User: The target is an ABM domain-containing protein.

Target sequence: MIVIAGWIELDPIKRDQGLIDAKPYIDAALEEPGCRAYTWTADVQVSNRIWVYELWDDEDSLAFHFAEAPYKDMGAHLGICGITGSEISKFRVDLEEPVYDPTGTPRADFFTA

Starting nanobody, numbered sequentially along the chain: QVQLVETGGGLVQPGGSLRLSCTASGFLLSEYDLYWVRQAPGKGLEWLSGIYPGDDDESYARSVKGRFTISRDNAKNTLYLQMNSLQPDDTAVYFCVKRTSDFSGVFGTFYWGQGTQVTVSS

Here is the predicted structure of the unmutated complex.
Amino acid sequence: MIVIAGWIELDPIKRDQGLIDAKPYIDAALEEPGCRAYTWTADVQVSNRIWVYELWDDEDSLAFHFAEAPYKDMGAHLGICGITGSEISKFRVDLEEPVYDPTGTPRADFFTA
Amino acid sequence: QVQLVETGGGLVQPGGSLRLSCTASGFLLSEYDLYWVRQAPGKGLEWLSGIYPGDDDESYARSVKGRFTISRDNAKNTLYLQMNSLQPDDTAVYFCVKRTSDFSGVFGTFYWGQGTQVTVSS
């Protein structure tokens, strides 16, 4: 299981409309095999920033995404707007569990393993 | 030596059609992601369409879908944009763009042609 998380920055004037126009590419990515989450969200506090969150089943599903039109179209659409900064990473996950235990208490420790 | 040269721009009446050509030299355009991009007077850059290696996947921005068609002729190393039902809002400089494989930033970098002017006016 792979998490992709980070941010990009672009022209604050173009950010909101750019995200609205990106909907077809987001919807198409969500239909790809092994895509569990694909979210590009405006930062309410920083007007030129977009937060990225993606969840993929495995390396094969992510490699498929990078070769397909939804990824390339998103890259063309937002890249042409002029990306001025970015920090995006991938994380290999071996354990996923709820933040809250069955009693509703938030836990900082991993308690299901 | 990479070069992209756009031709086929001009003056056309509203509702008319125009076909843009982009001739590539220094690379095989069948091997790269290719795009059409425009810039209207006093406005920013707008991605219009892309065509990709392999199965010739074609993509269109919502503003031009159904009116514009991207295609390529690999034998002539030439990219095309067929533009139908043109309106005054389609007035812009139109660029042919290649994505480079050098990933020095998010989504890579882009190599641009010189552009060709399209004017839609009655």

All structures and binding changes here are computational predictions, not observations.

Is P53V a neutral change as far as binding goes?

Advisor: No, it's predicted to be beneficial, and it joins the parent sequence. In CDR2, Pro53 only grazes target Lys72, and Val53 makes no lasting contact. Elsewhere, binder Phe107 gains packing against target Leu78 and Gly79, while binder Asp33 loses its salt bridge to Lys72. The benefit may be indirect, through a change in loop shape.

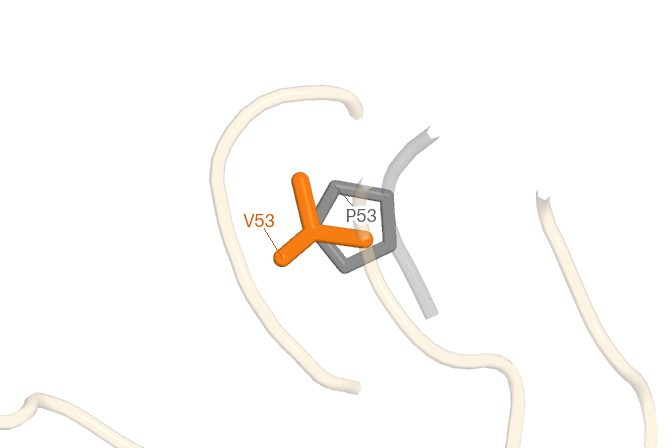
P53V, with the old side chain gray and the new one orange; target residues, blue in close-ups, are too distant to appear here. Each close-up shows one of several predicted models, with close polar atoms joined by dashes; the text goes by what most predictions agree on, which may be fewer bonds.

User: Classify the effect of F107S on affinity: enhancing, neutral, or detrimental?

Advisor: Neutral in the model, so the parent sequence stays. In CDR3, Phe107 rests against target Trp40, Gly75, Leu78, Gly79 and Ile83. Serine instead hydrogen-bonds to the Ile83 backbone, which may offset the lost packing.

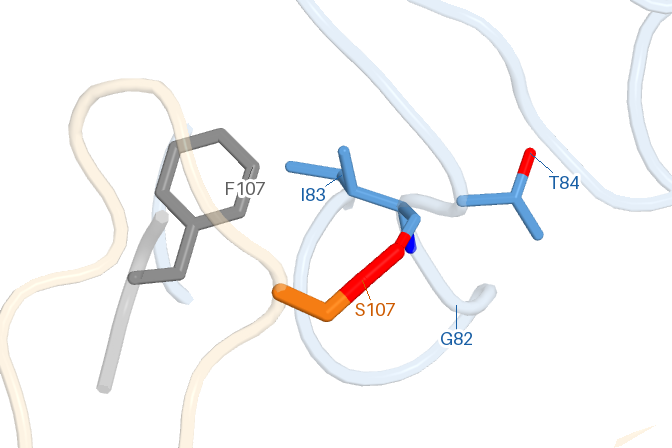
F107S beside target Gly82, Ile83 and Thr84.

User: Is binding preserved, improved, or reduced following F110H?

Advisor: Greatly reduced, by prediction. Phe110 in CDR3 lies against target Gly79, and the histidine variant has no reliable docked structure. Glycine leaves the helix surface exposed, which probably suits a nonpolar ring better than a polar one.

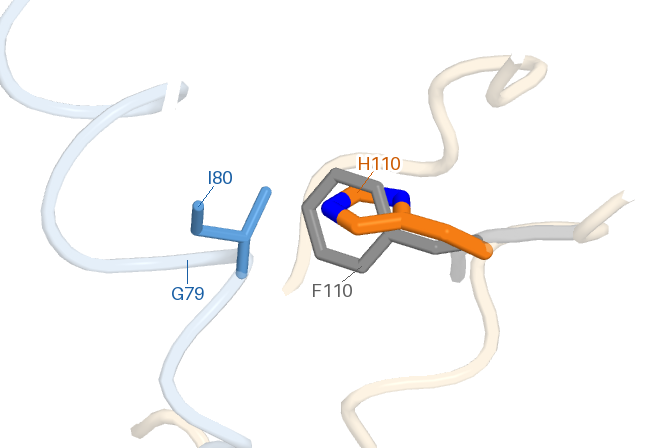
F110H overlaid on the parent's pose, near target Gly79 and Ile80.

User: I'm tempted to drop Y35F/F107N. Would I miss a better binder?

Advisor: No, drop it; predicted binding declines. Binder residue 35 still touches target Ala76, but Asn107 gives up phenylalanine's packing and only brushes target Ile83 and Ser86. Binder Val106 loses Ser86, although binder Asp55 gains a salt bridge to target Lys72 and binder Phe110 reaches Ile80. Neither mutation can be blamed alone.

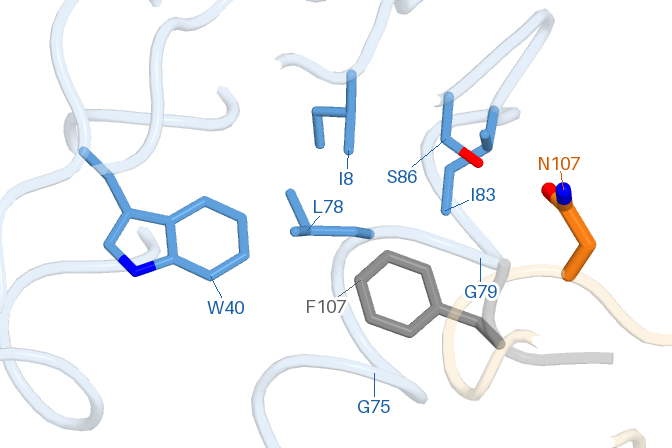
F107N amid target Ile8, Trp40, Leu78, Ile83 and Ser86.

User: Is V106N neutral for binding?

Advisor: No, it's computed to be strongly detrimental. Val106 in CDR3 contacts target strand residues Ile8 and Ser86, and with asparagine no convincing complex forms. A polar amide probably makes a poor neighbor for Ile8.

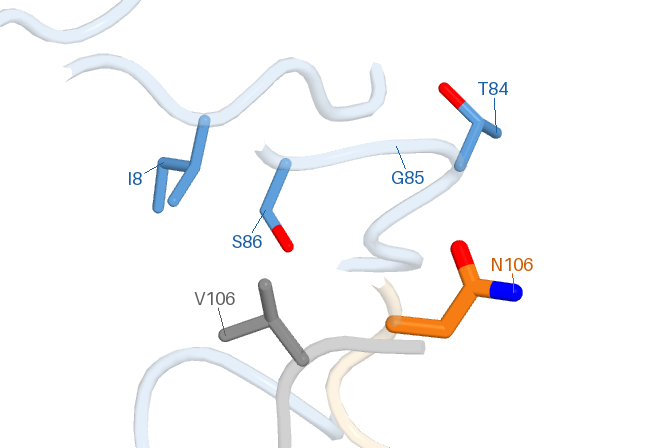
V106N near target Ile8, Thr84, Gly85 and Ser86.

User: How would you classify S59V: enhancing, neutral, or detrimental?

Advisor: Severely detrimental to predicted affinity. Ser59 in CDR2 hydrogen-bonds to target Asp73, while the valine variant cannot be placed reliably. Valine lacks the hydroxyl and would presumably put a nonpolar group beside that charge.

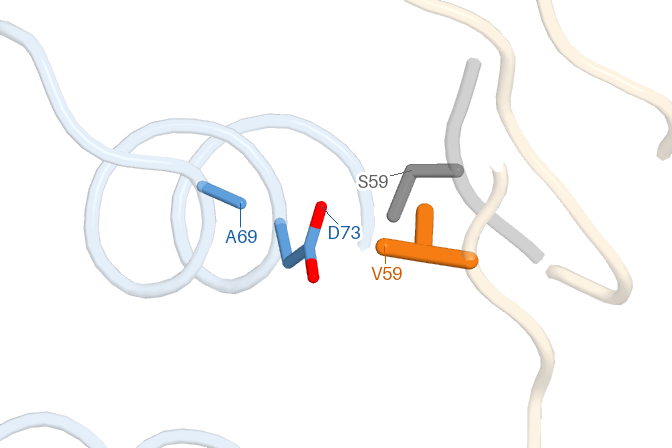
S59V beside target Ala69 and Asp73.

User: Does F107Y preserve, improve, or reduce binding?

Advisor: It sharply reduces modelled binding. Binder Phe107 occupies the hydrophobic patch around target Trp40, Leu78 and Ile83, and tyrosine leaves the docking uncertain. Since little serine is tolerated, the trouble may be fitting a hydroxyl at the tip of a large ring.

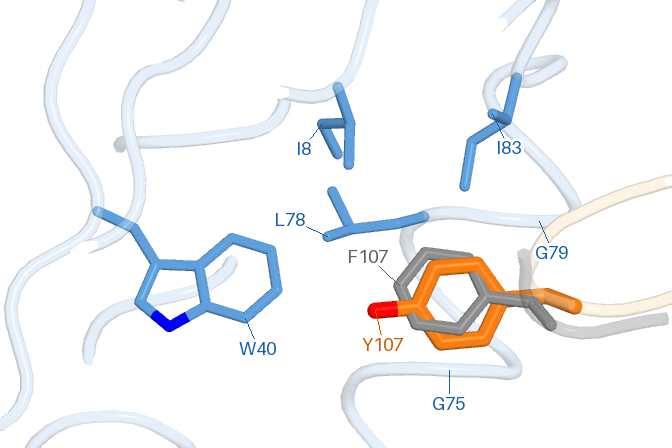
F107Y amid target Ile8, Trp40, Leu78 and Ile83.

User: Would dropping S104Y/G105F from the panel mean missing a better binder?

Advisor: Yes, keep it; it's predicted to bind far better, and both mutations enter the parent sequence. Neither original CDR3 residue holds a steady contact. Now Tyr104 lies against target Tyr71, Lys72 and Gly75. Phe105 nestles among target Ile8, Trp40, Tyr71, Met74, Gly75 and Leu78, with a backbone hydrogen bond to Ser86.

Meanwhile, binder Val106 loses Ser86, and binder Phe107 loses Leu78 and Gly79. The new rings probably cover this hydrophobic patch more fully, though this round cannot divide the credit between them.

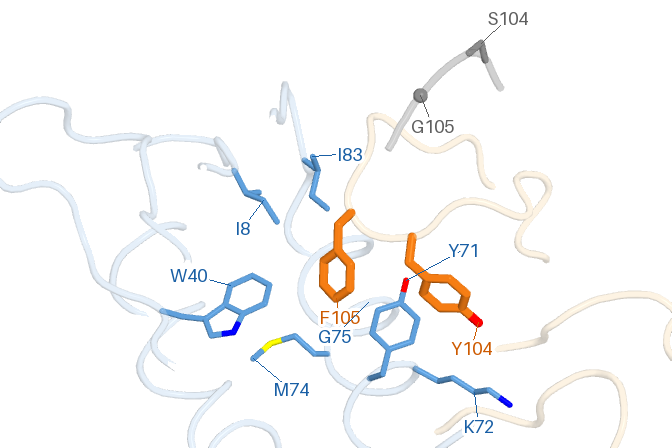
S104Y/G105F with target Ile8, Trp40, Tyr71, Lys72 and Met74.

User: Is F110V a neutral change?

Advisor: No, it's expected to weaken binding greatly. Binder Phe110 covers target Gly79, and valine yields no trustworthy arrangement. Taken with histidine, this suggests the position needs both reach and nonpolar character.

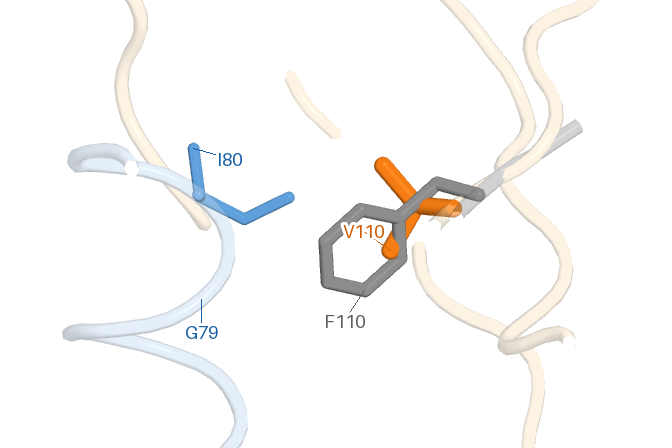
F110V near target Gly79 and Ile80.

User: Classify D55F: enhancing, neutral, or detrimental?

Advisor: Enhancing, by prediction, and it's carried into the parent sequence. Asp55 in CDR2 has no stable partner, whereas Phe55 leans on target Glu68, Ala69 and Lys72. That lysine also regains its salt bridge with binder Asp33 and gains a hydrogen bond with binder Tyr104, while binder Phe110 reaches target Ile80. Adding packing surface and removing a negative charge near Glu68 may both help.

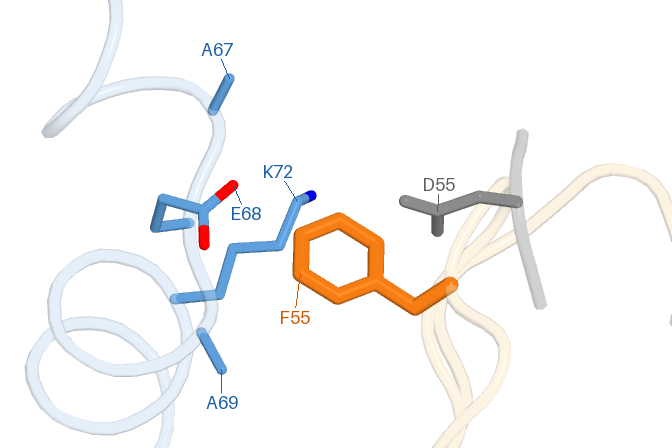
D55F beside target Ala67, Glu68, Ala69 and Lys72.

User: Is binding preserved, improved, or reduced after F105W?

Advisor: Greatly reduced in the model. Binder Phe105 fills the pocket lined by target Trp40, Tyr71, Met74, Gly75, Leu78 and Ile83, but tryptophan merely skims Tyr71, Ile83 and Ser86. Binder Tyr104 also lets go of target Lys72, and binder Leu45 loses a backbone hydrogen bond to target Lys14. The larger ring probably doesn't fit.

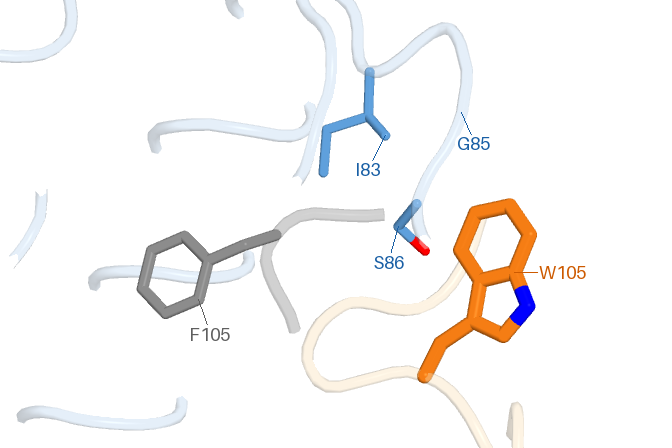
F105W near target Ile83, Gly85 and Ser86.

User: If I leave out S59W, do I miss a better binder?

Advisor: No, predicted binding falls steeply. Binder Ser59 bonds to target Asp73, and with tryptophan no dependable complex emerges. As with valine, the likely problem is losing a small hydroxyl-bearing side chain, here with added crowding.

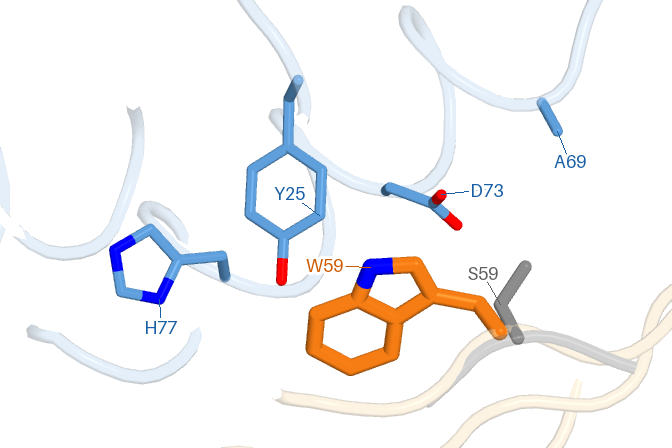
S59W overlaid on the parent's pose, near target Tyr25, Ala69, Asp73 and His77.

User: Is Y35L/S59D neutral as far as binding goes?

Advisor: No, it's predicted to be highly detrimental. Binder Tyr35 touches target Ala76 and Ile80, and binder Ser59 bonds to target Asp73; the variant has no clear binding mode. Leucine may pack less well and aspartate may repel Asp73, but their effects aren't separated.

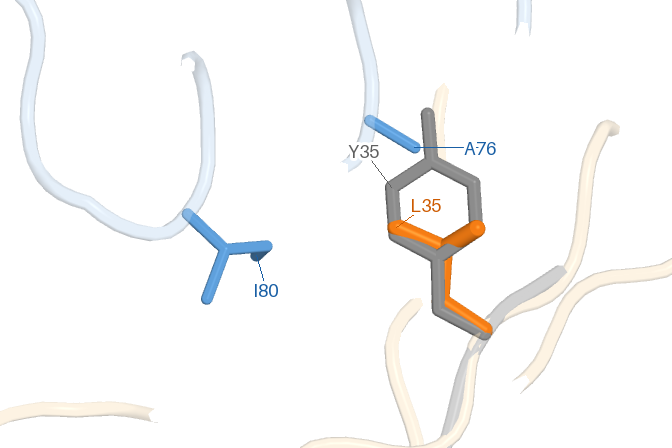
Y35L overlaid on the parent's pose, near target Ala76 and Ile80.

User: Is Y35D enhancing, neutral, or detrimental?

Advisor: Strongly detrimental to computed affinity. The CDR1 ring of Tyr35 meets target Ala76 and Ile80, and with aspartate the binder's placement is unresolved. A short, charged side chain probably suits this nonpolar helix face poorly.

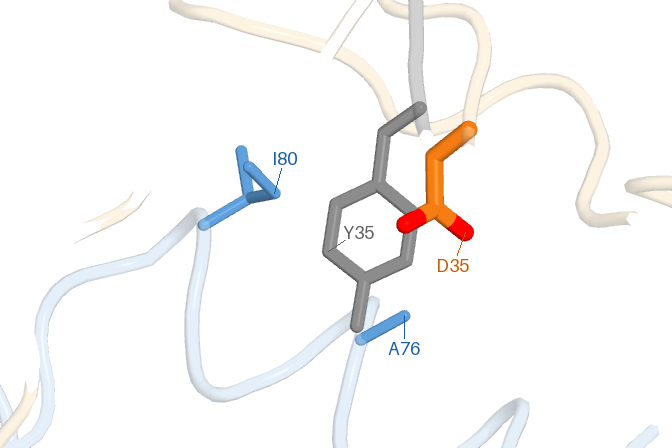
Y35D beside target Ala76 and Ile80.

User: Following D33E, is binding preserved, improved, or reduced?

Advisor: Much reduced, according to the prediction. Asp33 in CDR1 forms a salt bridge with target Lys72, and glutamate gives no credible docking despite keeping the charge. Its extra length may be hard to accommodate, though the contacts don't explain so large a loss.

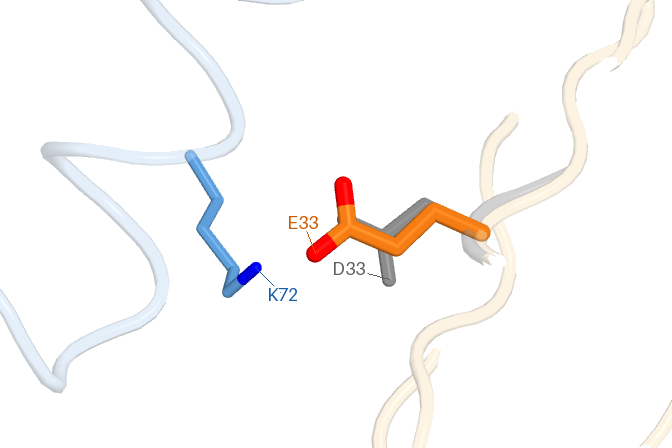
D33E overlaid on the parent's pose, near target Lys72.

User: I'm tempted to drop F105M/F107R. Would that cost me a better binder?

Advisor: No, it's expected to bind far worse. Binder Phe105 fills the pocket by target Trp40, while binder Phe107 now only grazes target Ile83 and Thr84. The variant finds no settled position. Losing the pocket's ring or adding a charge nearby could each be responsible.

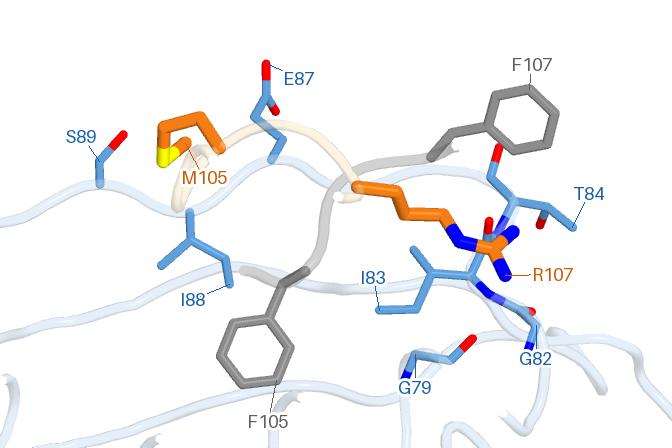
F105M/F107R overlaid on the parent's pose, near target Gly79, Ile83, Thr84 and Glu87.

User: Is Y35W/F55R a neutral change?

Advisor: No, it's very detrimental to modelled binding. Binder Tyr35 contacts target Ala76 and Ile80, and binder Phe55 contacts target Glu68, Ala69 and Lys72; replacing both leaves no reliable complex. Tryptophan may crowd the helix and arginine may repel Lys72, but neither is tested alone.

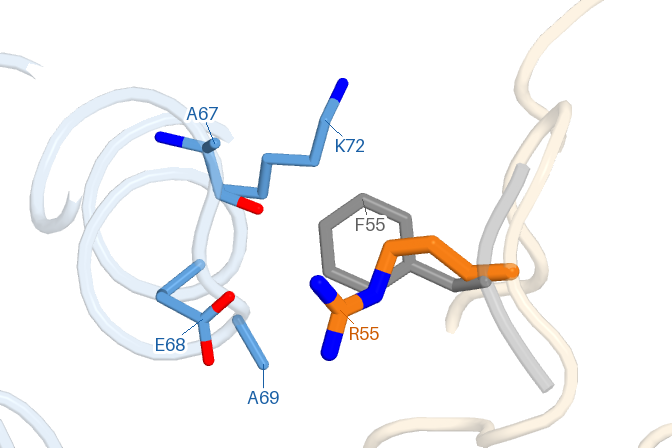
F55R overlaid on the parent's pose, near target Ala67, Glu68, Ala69 and Lys72.

User: Which design comes out best overall?

Advisor: The one carrying P53V/D55F/S104Y/G105F. It's predicted to bind far better than the start, with a confidently modelled interface.

Its sequence: QVQLVETGGGLVQPGGSLRLSCTASGFLLSEYDLYWVRQAPGKGLEWLSGIYVGFDDESYARSVKGRFTISRDNAKNTLYLQMNSLQPDDTAVYFCVKRTSDFYFVFGTFYWGQGTQVTVSS

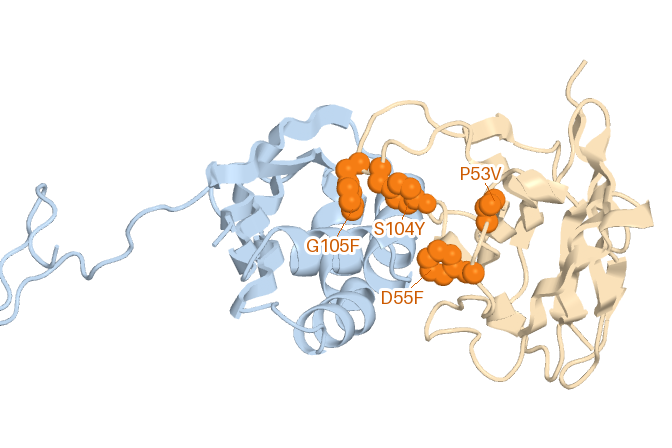
The final complex, with the target pale blue, the binder pale orange and the P53V/D55F/S104Y/G105F side chains as orange spheres.

User: What does this target want from a binder?

Advisor: The predictions favor aromatic rings of well-matched size along the target's helical face. Binder Phe105 fills the pocket around target Trp40, Met74 and Leu78, with binder Tyr104 and Phe55 flanking target Lys72. Binder Tyr35 and Phe110 cover target Ala76, Gly79 and Ile80, supported by framework Val37, Trp47 and Trp112.

They also favor specific polar partners: binder Asp33 for target Lys72, and the hydroxyls of binder Ser59 and Tyr52 for target Asp73. Within the binder's loops, valine is preferred over proline at 53 and over asparagine at 106.

The binder changes they discourage are extra bulk at 105, tyrosine at 107, a smaller or more polar side chain at 110, a negative charge at 35, a longer acid at 33, and hydrophobic replacements for Ser59.